# Fitting a nanobody to the flagellar protein FlbD

The target is FlbD, a flagellar protein from the Terrabacteria group: MIELKRLNGEIYYLNPLLIETVEARPDVVITLITGKKLVVANTLDEVLAAFQSAMRLFTPTQVAWEVFKNTRHES

The starting binder is a nanobody: QVQLVESGGGLVQPGRSLRLSCAASGYGIIFIHMAWYRQAPGKQRELVASIILYGPTDYADSVKGRFTISRDNGKNTVYLQMNSLKPEDTAVYYCNVALGKYWGQGTQVTVSS

Predicted structure:
Amino acid sequence: MIELKRLNGEIYYLNPLLIETVEARPDVVITLITGKKLVVANTLDEVLAAFQSAMRLFTPTQVAWEVFKNTRHES
Amino acid sequence: QVQLVESGGGLVQPGRSLRLSCAASGYGIIFIHMAWYRQAPGKQRELVASIILYGPTDYADSVKGRFTISRDNGKNTVYLQMNSLKPEDTAVYYCNVALGKYWGQGTQVTVSS
Repeated sequence: MIELKRLNGEIYYLNPLLIETVEARPDVVITLITGKKLVVANTLDEVLAAFQSAMRLFTPTQVAWEVFKNTRHES
Repeated sequence: QVQLVESGGGLVQPGRSLRLSCAASGYGIIFIHMAWYRQAPGKQRELVASIILYGPTDYADSVKGRFTISRDNGKNTVYLQMNSLKPEDTAVYYCNVALGKYWGQGTQVTVSS
């Protein structure tokens, strides 16, 4: 789980495996694999650092392979 | 707008190496999922390798130990290092980002004497 802050100040916890893209314009927008978009108050660097830290907890698994092999994310 | 540009394909002899590159244009966007697929004539497109930003990589059984996927964290650039190439690796190689949403035009790899 990564901790994010919405523009209204609410704390939001997000599963990093649900993230598809992250972009800054000028607010940081996270697009999920479902197509849902989240606007956060965090900087791009903060989001990437939180993502990197969360990803240390994952070992090589079939999750990424099964997503690529058997199904596709619909945007 | 996202555009993908592959490079690095070519004709090589068996046992040689090639390194494919794919640059995703899309200023200010970071893609979490990147992958390489290939399609040989008369066959279905197949997943070759995948990489998650700061996360795991995975490979098709037919290329494990020979191919390595990598990416630049400061760029939306993904690479495929292909060692010990075999005639069976002959195909058009496509890069993919966003879990099948965006595709490059492909680069031809031909492994032949």

The site combines a target strand, Glu20 to Ala24, with a helical surface bearing Leu48, Phe51, Gln52 and Met55, and extends toward Val67 and Thr71. The binder's CDR1 loop pairs with the strand through backbone hydrogen bonds, CDR2 rests against Phe51 and Gln52, and CDR3 touches Glu20. Residues are numbered sequentially along each chain, without an antibody numbering scheme.

Every structure and outcome here is computed, and none has experimental confirmation.

## Where CDR1 and CDR2 meet the target

Trial 1 makes Gly28→Pro + Ile32→Leu in CDR1. Gly28 forms a backbone hydrogen bond with the target's Ala24, while Ile32 forms one with Glu20 and lies against Ile19, Glu20 and Phe51. Does the pair change binding?

Result: Yes, predicted binding is far weaker, and no reliable pose emerges. Proline lacks a backbone NH and leucine favors strands less than isoleucine, so either could upset the pairing.

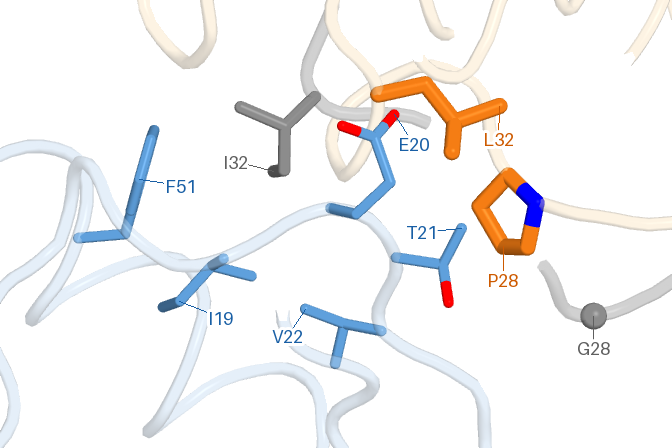
Gly28→Pro + Ile32→Leu laid onto the earlier pose near Ile19 to Val22 and Phe51, with old side chains gray, new ones orange and target residues blue. Dashes in these pictures mark polar contacts in a single prediction; the text follows the consensus of the predictions, so the two can differ.

Trial 2 makes Leu53→Tyr in CDR2, where the leucine leans on the target's Phe51. Should we expect weaker binding?

Result: Yes, weaker binding is expected. Tyrosine keeps Phe51 and also reaches Leu48, but its bulk or its hydroxyl may suit this greasy patch poorly.

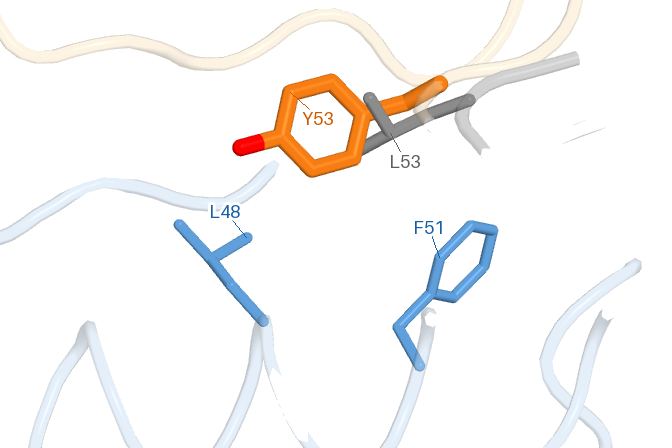
Leu53→Tyr beside the target's Leu48 and Phe51.

Trial 3 makes Ile29→Tyr, replacing a CDR1 side chain that lies across the target's Thr21 and Glu23. Keep it or drop it?

Result: Drop it, as predicted binding suffers. Tyrosine retains only Glu23, and new contacts from the binder's Pro56 and Asp58 to the target's Pro60 and Thr61 do not compensate. A compact, branched side chain probably fits the strand better.

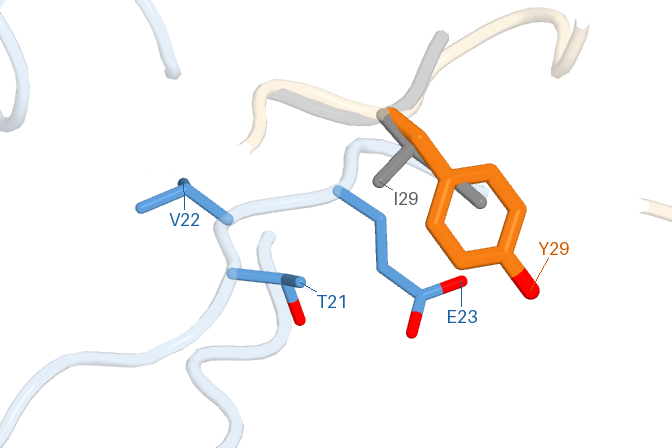
Ile29→Tyr with the target's Thr21, Val22 and Glu23.

Trial 4 makes Tyr54→Gln in CDR2, where the ring rests on the target's Phe51 and Gln52. Weaker or stronger?

Result: Far weaker in the prediction, with no dependable placement of the binder. A flexible polar side chain probably cannot replace a broad ring against this helix.

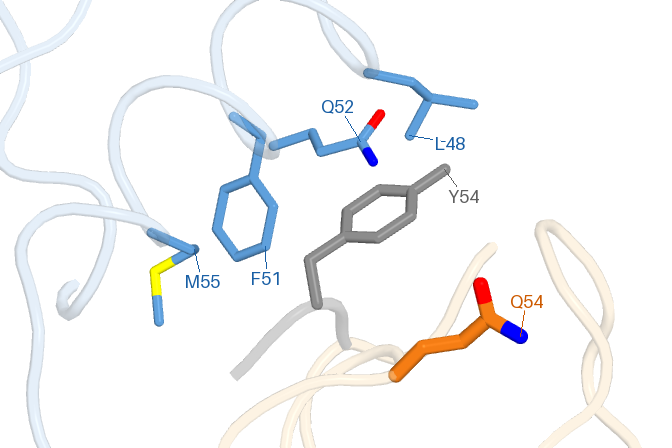
Tyr54→Gln laid onto the earlier pose, near the target's Leu48, Phe51, Gln52 and Met55.

Trial 5 makes Ile29→Asp + Tyr54→Trp, replacing the binder's contacts with Thr21 and Glu23 on the strand and Phe51 and Gln52 on the helix. What happens to affinity?

Result: Predicted affinity falls sharply, and the pose becomes uncertain. Aspartate could be repelled by Glu23, or tryptophan could be too large, but their effects cannot be separated.

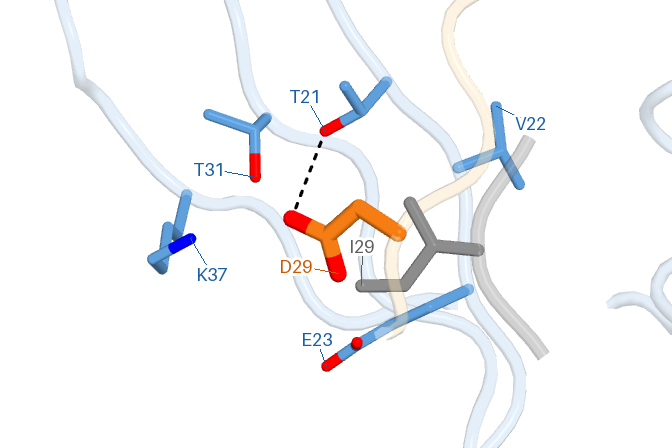
Ile29→Asp near the target's Thr21, Val22, Glu23, Thr31 and Lys37.

Trial 6 makes Ile52→Asp + Tyr59→Arg in CDR2. Ile52 only grazes the target's Phe51 and Met55, and Tyr59 has no lasting contact. Improvement or liability?

Result: A major predicted liability, again without a trustworthy pose. A charge beside nonpolar residues may be costly, though either mutation might also disturb the loop.

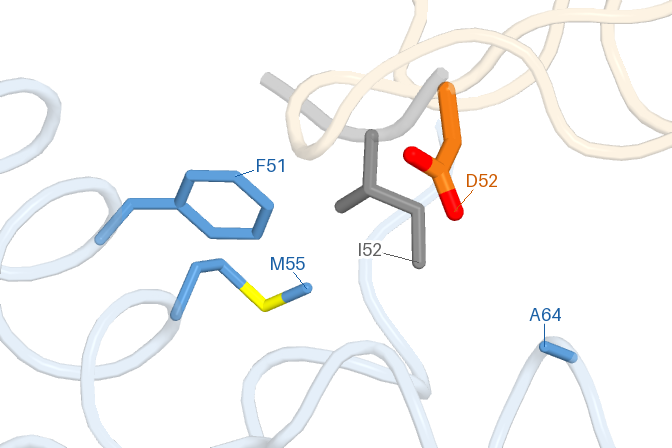
Ile52→Asp near the target's Phe51, Met55 and Ala64.

Trial 7 makes Tyr54→Leu, putting an aliphatic side chain where the ring meets the target's Phe51 and Gln52. Does the binder hold on any differently?

Result: Yes, more weakly in the model. Leucine merely brushes Gln52, and the pose shifts, bringing the binder's Ile52 against Met55, Pro60 and Val63. Together with the glutamine variant, this suggests that tyrosine's shape matters beyond simple hydrophobicity.

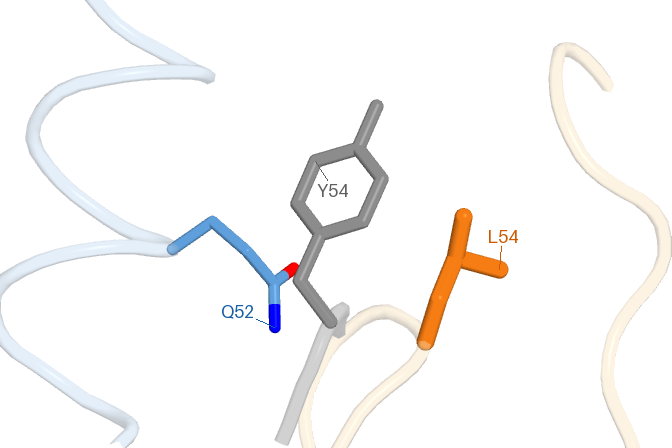
Tyr54→Leu beside the target's Gln52, with the old binder laid onto the new pose.

## The strand and the rim of the interface

Trial 8 makes Ile29→Asn, placing a small polar residue where isoleucine covers the target's Thr21 and Glu23. Would you anticipate a loss of binding?

Result: Yes, the prediction is weaker. Asparagine touches the same two residues, so the contacts alone do not explain it. As with tyrosine, losing isoleucine's branched, strand-favoring shape may be the cost.

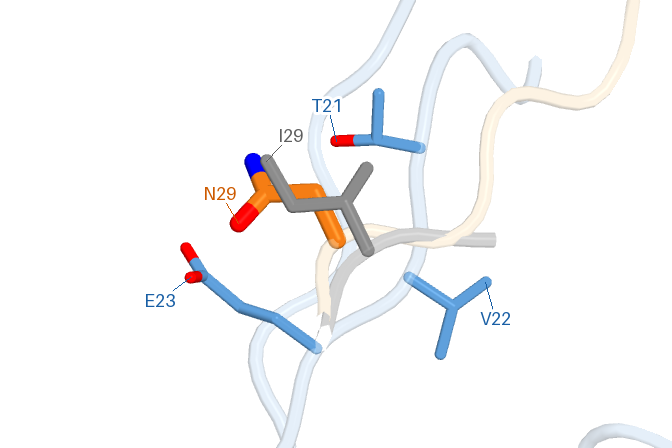
Ile29→Asn against the target's Thr21, Val22 and Glu23.

Trial 9 makes Pro56→Ala + Leu99→Met. Pro56 in CDR2 skims the target's Met55 and Pro60, and Leu99 in CDR3 skims its Ile33 and Val67. Is the pair worth keeping?

Result: No, predicted binding declines. Alanine settles against Pro60, while methionine only lightly touches Ile33 and Phe68. Both replacements add flexibility, which may outweigh the small gain in contact.

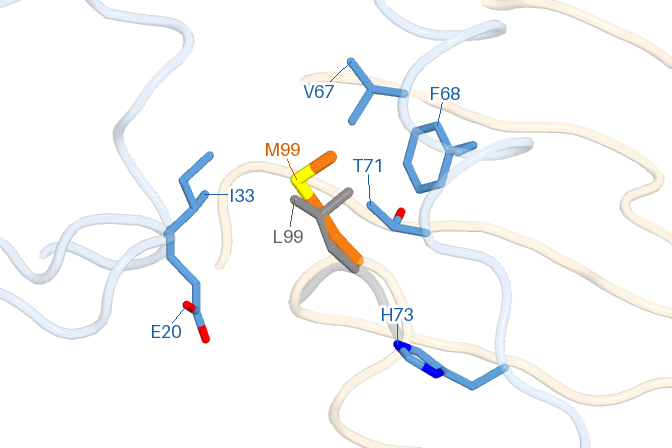
Leu99→Met among the target's Glu20, Ile33, Val67, Phe68, Thr71 and His73.

Trial 10 makes Ile30→Leu in CDR1, at a residue whose backbone hydrogen-bonds to the target's Val22. Stronger or weaker?

Result: Weaker, as modelled. The hydrogen bond survives and leucine contacts Leu48, so no lost contact accounts for it. Branching next to the backbone may again help hold the strand's shape.

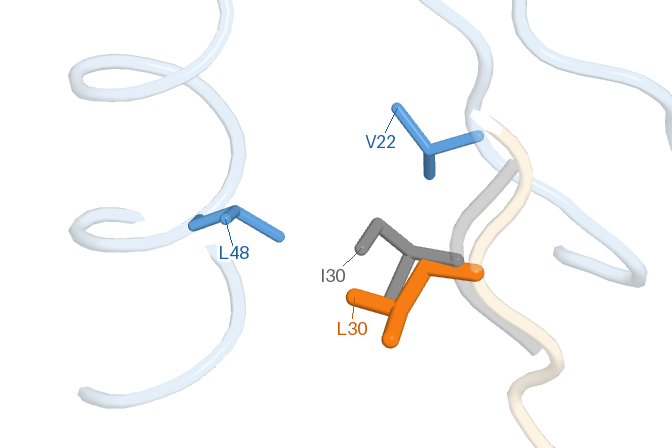
Ile30→Leu with the target's Val22 and Leu48.

## The surface from Met55 to Thr71

Trial 11 makes Gly55→Phe + Gly100→Lys in the starting design, still the best design so far. Gly55 in CDR2 just reaches the target's Met55, and Gly100 in CDR3 makes no consistent contact. How does affinity respond?

Result: Predicted affinity increases, and both mutations carry forward. The pose shifts, with phenylalanine nestling among the target's Met55, Phe58, Pro60 and Val63 and lysine grazing Arg72 and Glu74. Filling that hydrophobic patch is a plausible reason, although neither mutation is tested alone.

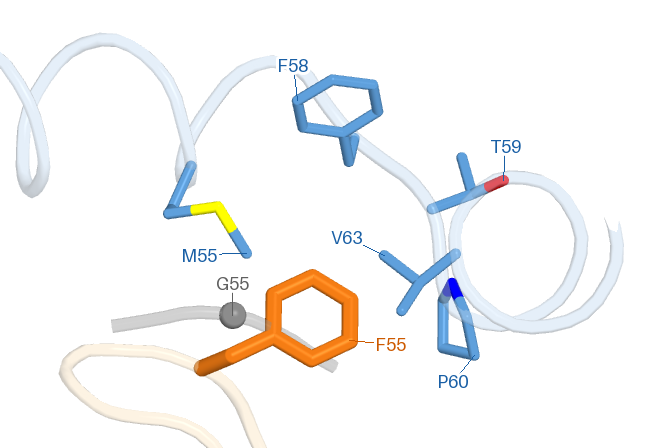
Gly55→Phe among the target's Met55, Phe58, Thr59, Pro60 and Val63.

Trial 12 makes His33→Phe in CDR1, where histidine has no regular contact with the target. Is this a help or a liability?

Result: It improves predicted binding and joins the best design so far. Phenylalanine has no regular contact either, but the binder's Leu99 now meets Thr71. The benefit may be indirect, through the arrangement of the binder's loops.

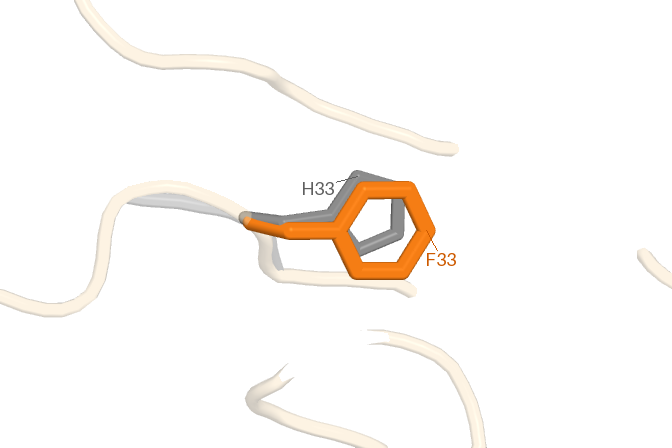
His33→Phe, with no target residue close enough to be drawn.

Trial 13 makes Phe55→Gly + Leu99→Tyr. The binder's Phe55 sits among Met55, Phe58, Pro60 and Val63, and its Leu99 lies on Val67 and Thr71. Does binding change?

Result: Yes, it is predicted to weaken. Glycine keeps only a faint touch on Met55, and tyrosine contacts Arg72 in place of leucine's partners. This fits a role for the hydrophobic patch, but either mutation could be responsible.

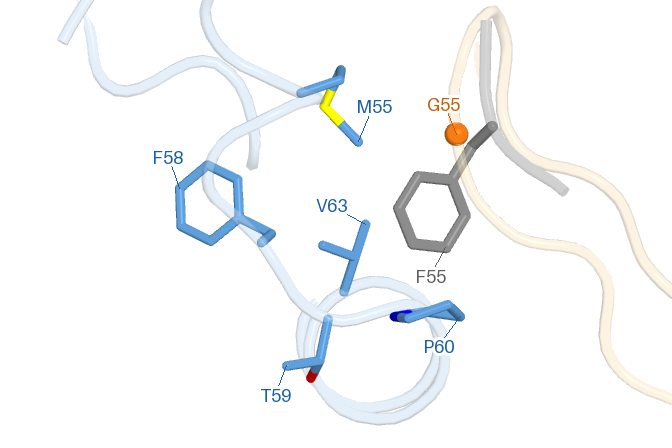
Phe55→Gly beside the target's Met55, Phe58, Thr59, Pro60 and Val63.

## Around Glu20 and Val67

Trial 14 makes Phe31→Trp in CDR1, enlarging a ring that rests on the target's Thr21. Should we expect poorer binding?

Result: No, comparable binding is expected, and the best design so far keeps phenylalanine. Tryptophan reaches Glu20 as well as Thr21, suggesting spare room but little to gain from it.

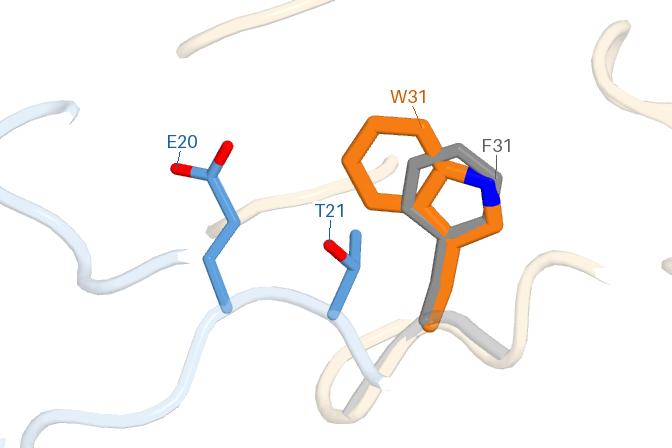
Phe31→Trp over the target's Glu20 and Thr21.

Trial 15 makes Phe31→Glu + Ile32→Leu. Phe31 covers the target's Thr21, while Ile32 contacts Ile19, Glu20 and Phe51 and hydrogen-bonds to Glu20's backbone. Would you keep this pair or drop it?

Result: Drop it, because predicted binding suffers badly. Glutamate still touches Thr21 but sits near the like-charged Glu20. Leucine keeps the hydrogen bond while trading side-chain contact with Glu20 for Val22. The pose shifts: the binder's Phe33 gains Leu17, Phe51 and Met55, but Ile30 and Tyr54 lose Leu48, and Leu53 loses Phe51. Charge repulsion is a likely contributor, though leucine may share the blame.

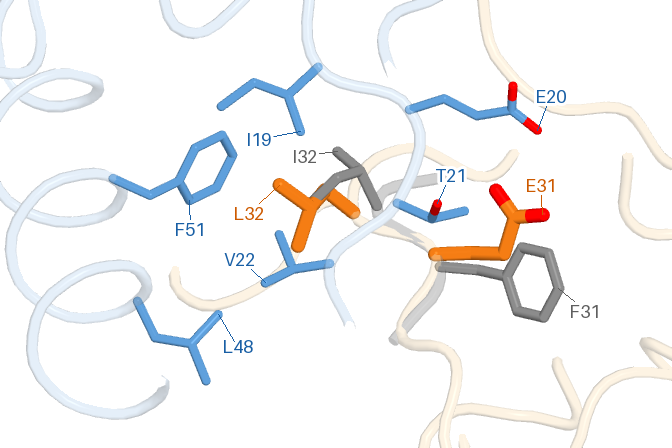
Phe31→Glu + Ile32→Leu near the target's Ile19 to Val22, Leu48 and Phe51.

Trial 16 makes Phe31→Trp + Asp58→Glu + Leu99→Pro. Phe31 lies on the target's Thr21, Asp58 in CDR2 has no stable contact, and Leu99 meets Val67 and Thr71. Weaker or stronger?

Result: Stronger in the prediction, and all three carry forward. Tryptophan covers Glu20 and Thr21, glutamate brushes Pro60, and proline fits against Val67 and Phe68. The binder's Phe33 also reaches Val67. Tryptophan alone made little difference, so the gain probably involves the other mutations or their combination. Proline might stiffen CDR3 in a useful shape.

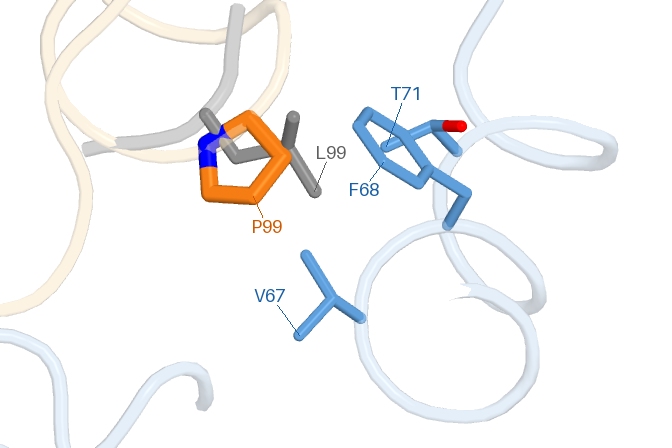
Leu99→Pro beside the target's Val67, Phe68 and Thr71.

## What FlbD wants from a binder

The best design overall comes from trial 16: QVQLVESGGGLVQPGRSLRLSCAASGYGIIWIFMAWYRQAPGKQRELVASIILYFPTEYADSVKGRFTISRDNGKNTVYLQMNSLKPEDTAVYYCNVAPKKYWGQGTQVTVSS

It carries Phe31→Trp + His33→Phe + Gly55→Phe + Asp58→Glu + Leu99→Pro + Gly100→Lys. Its interface is modelled with confidence, and its predicted binding is far better than the starting design's.

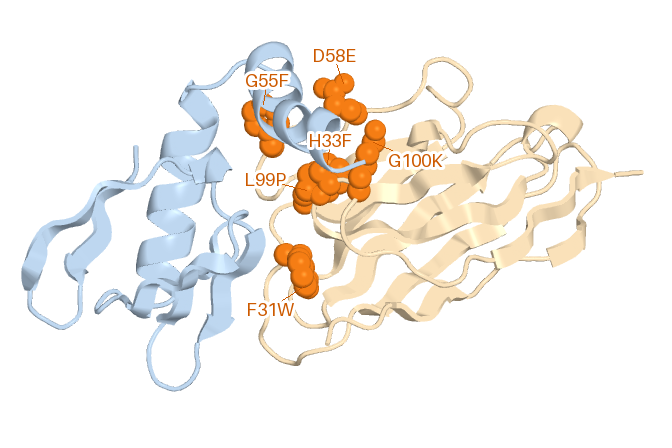
The final complex, with the target pale blue, the binder pale orange and side chains that differ from the start as orange spheres.

Along the target's strand, the predictions favor backbone pairing with Glu20 and Val22, with isoleucines at binder positions 29, 30 and 32, though position 32 is never changed alone. Either phenylalanine or tryptophan suits position 31.

Against the helices, they favor hydrophobic side chains of particular shapes. The binder's Leu53 and Tyr54 cover Phe51, and its Phe55 fills the patch formed by the target's Met55, Phe58, Pro60 and Val63. Its Phe33 and Pro99 meet Val67 and Phe68. In CDR3, Lys100 rests on Thr71, and the unchanged Lys101 forms a salt bridge with Glu20.

The predictions argue against enlarging Leu53 to tyrosine, removing the ring at 54 or replacing the CDR1 isoleucines, even with leucine. Proline at 28 and acidic residues at 29, 31 or 52 also look risky, although each appears only in a double mutation. Extra contacts alone are a poor guide, since several variants gain them and are still predicted to bind more weakly.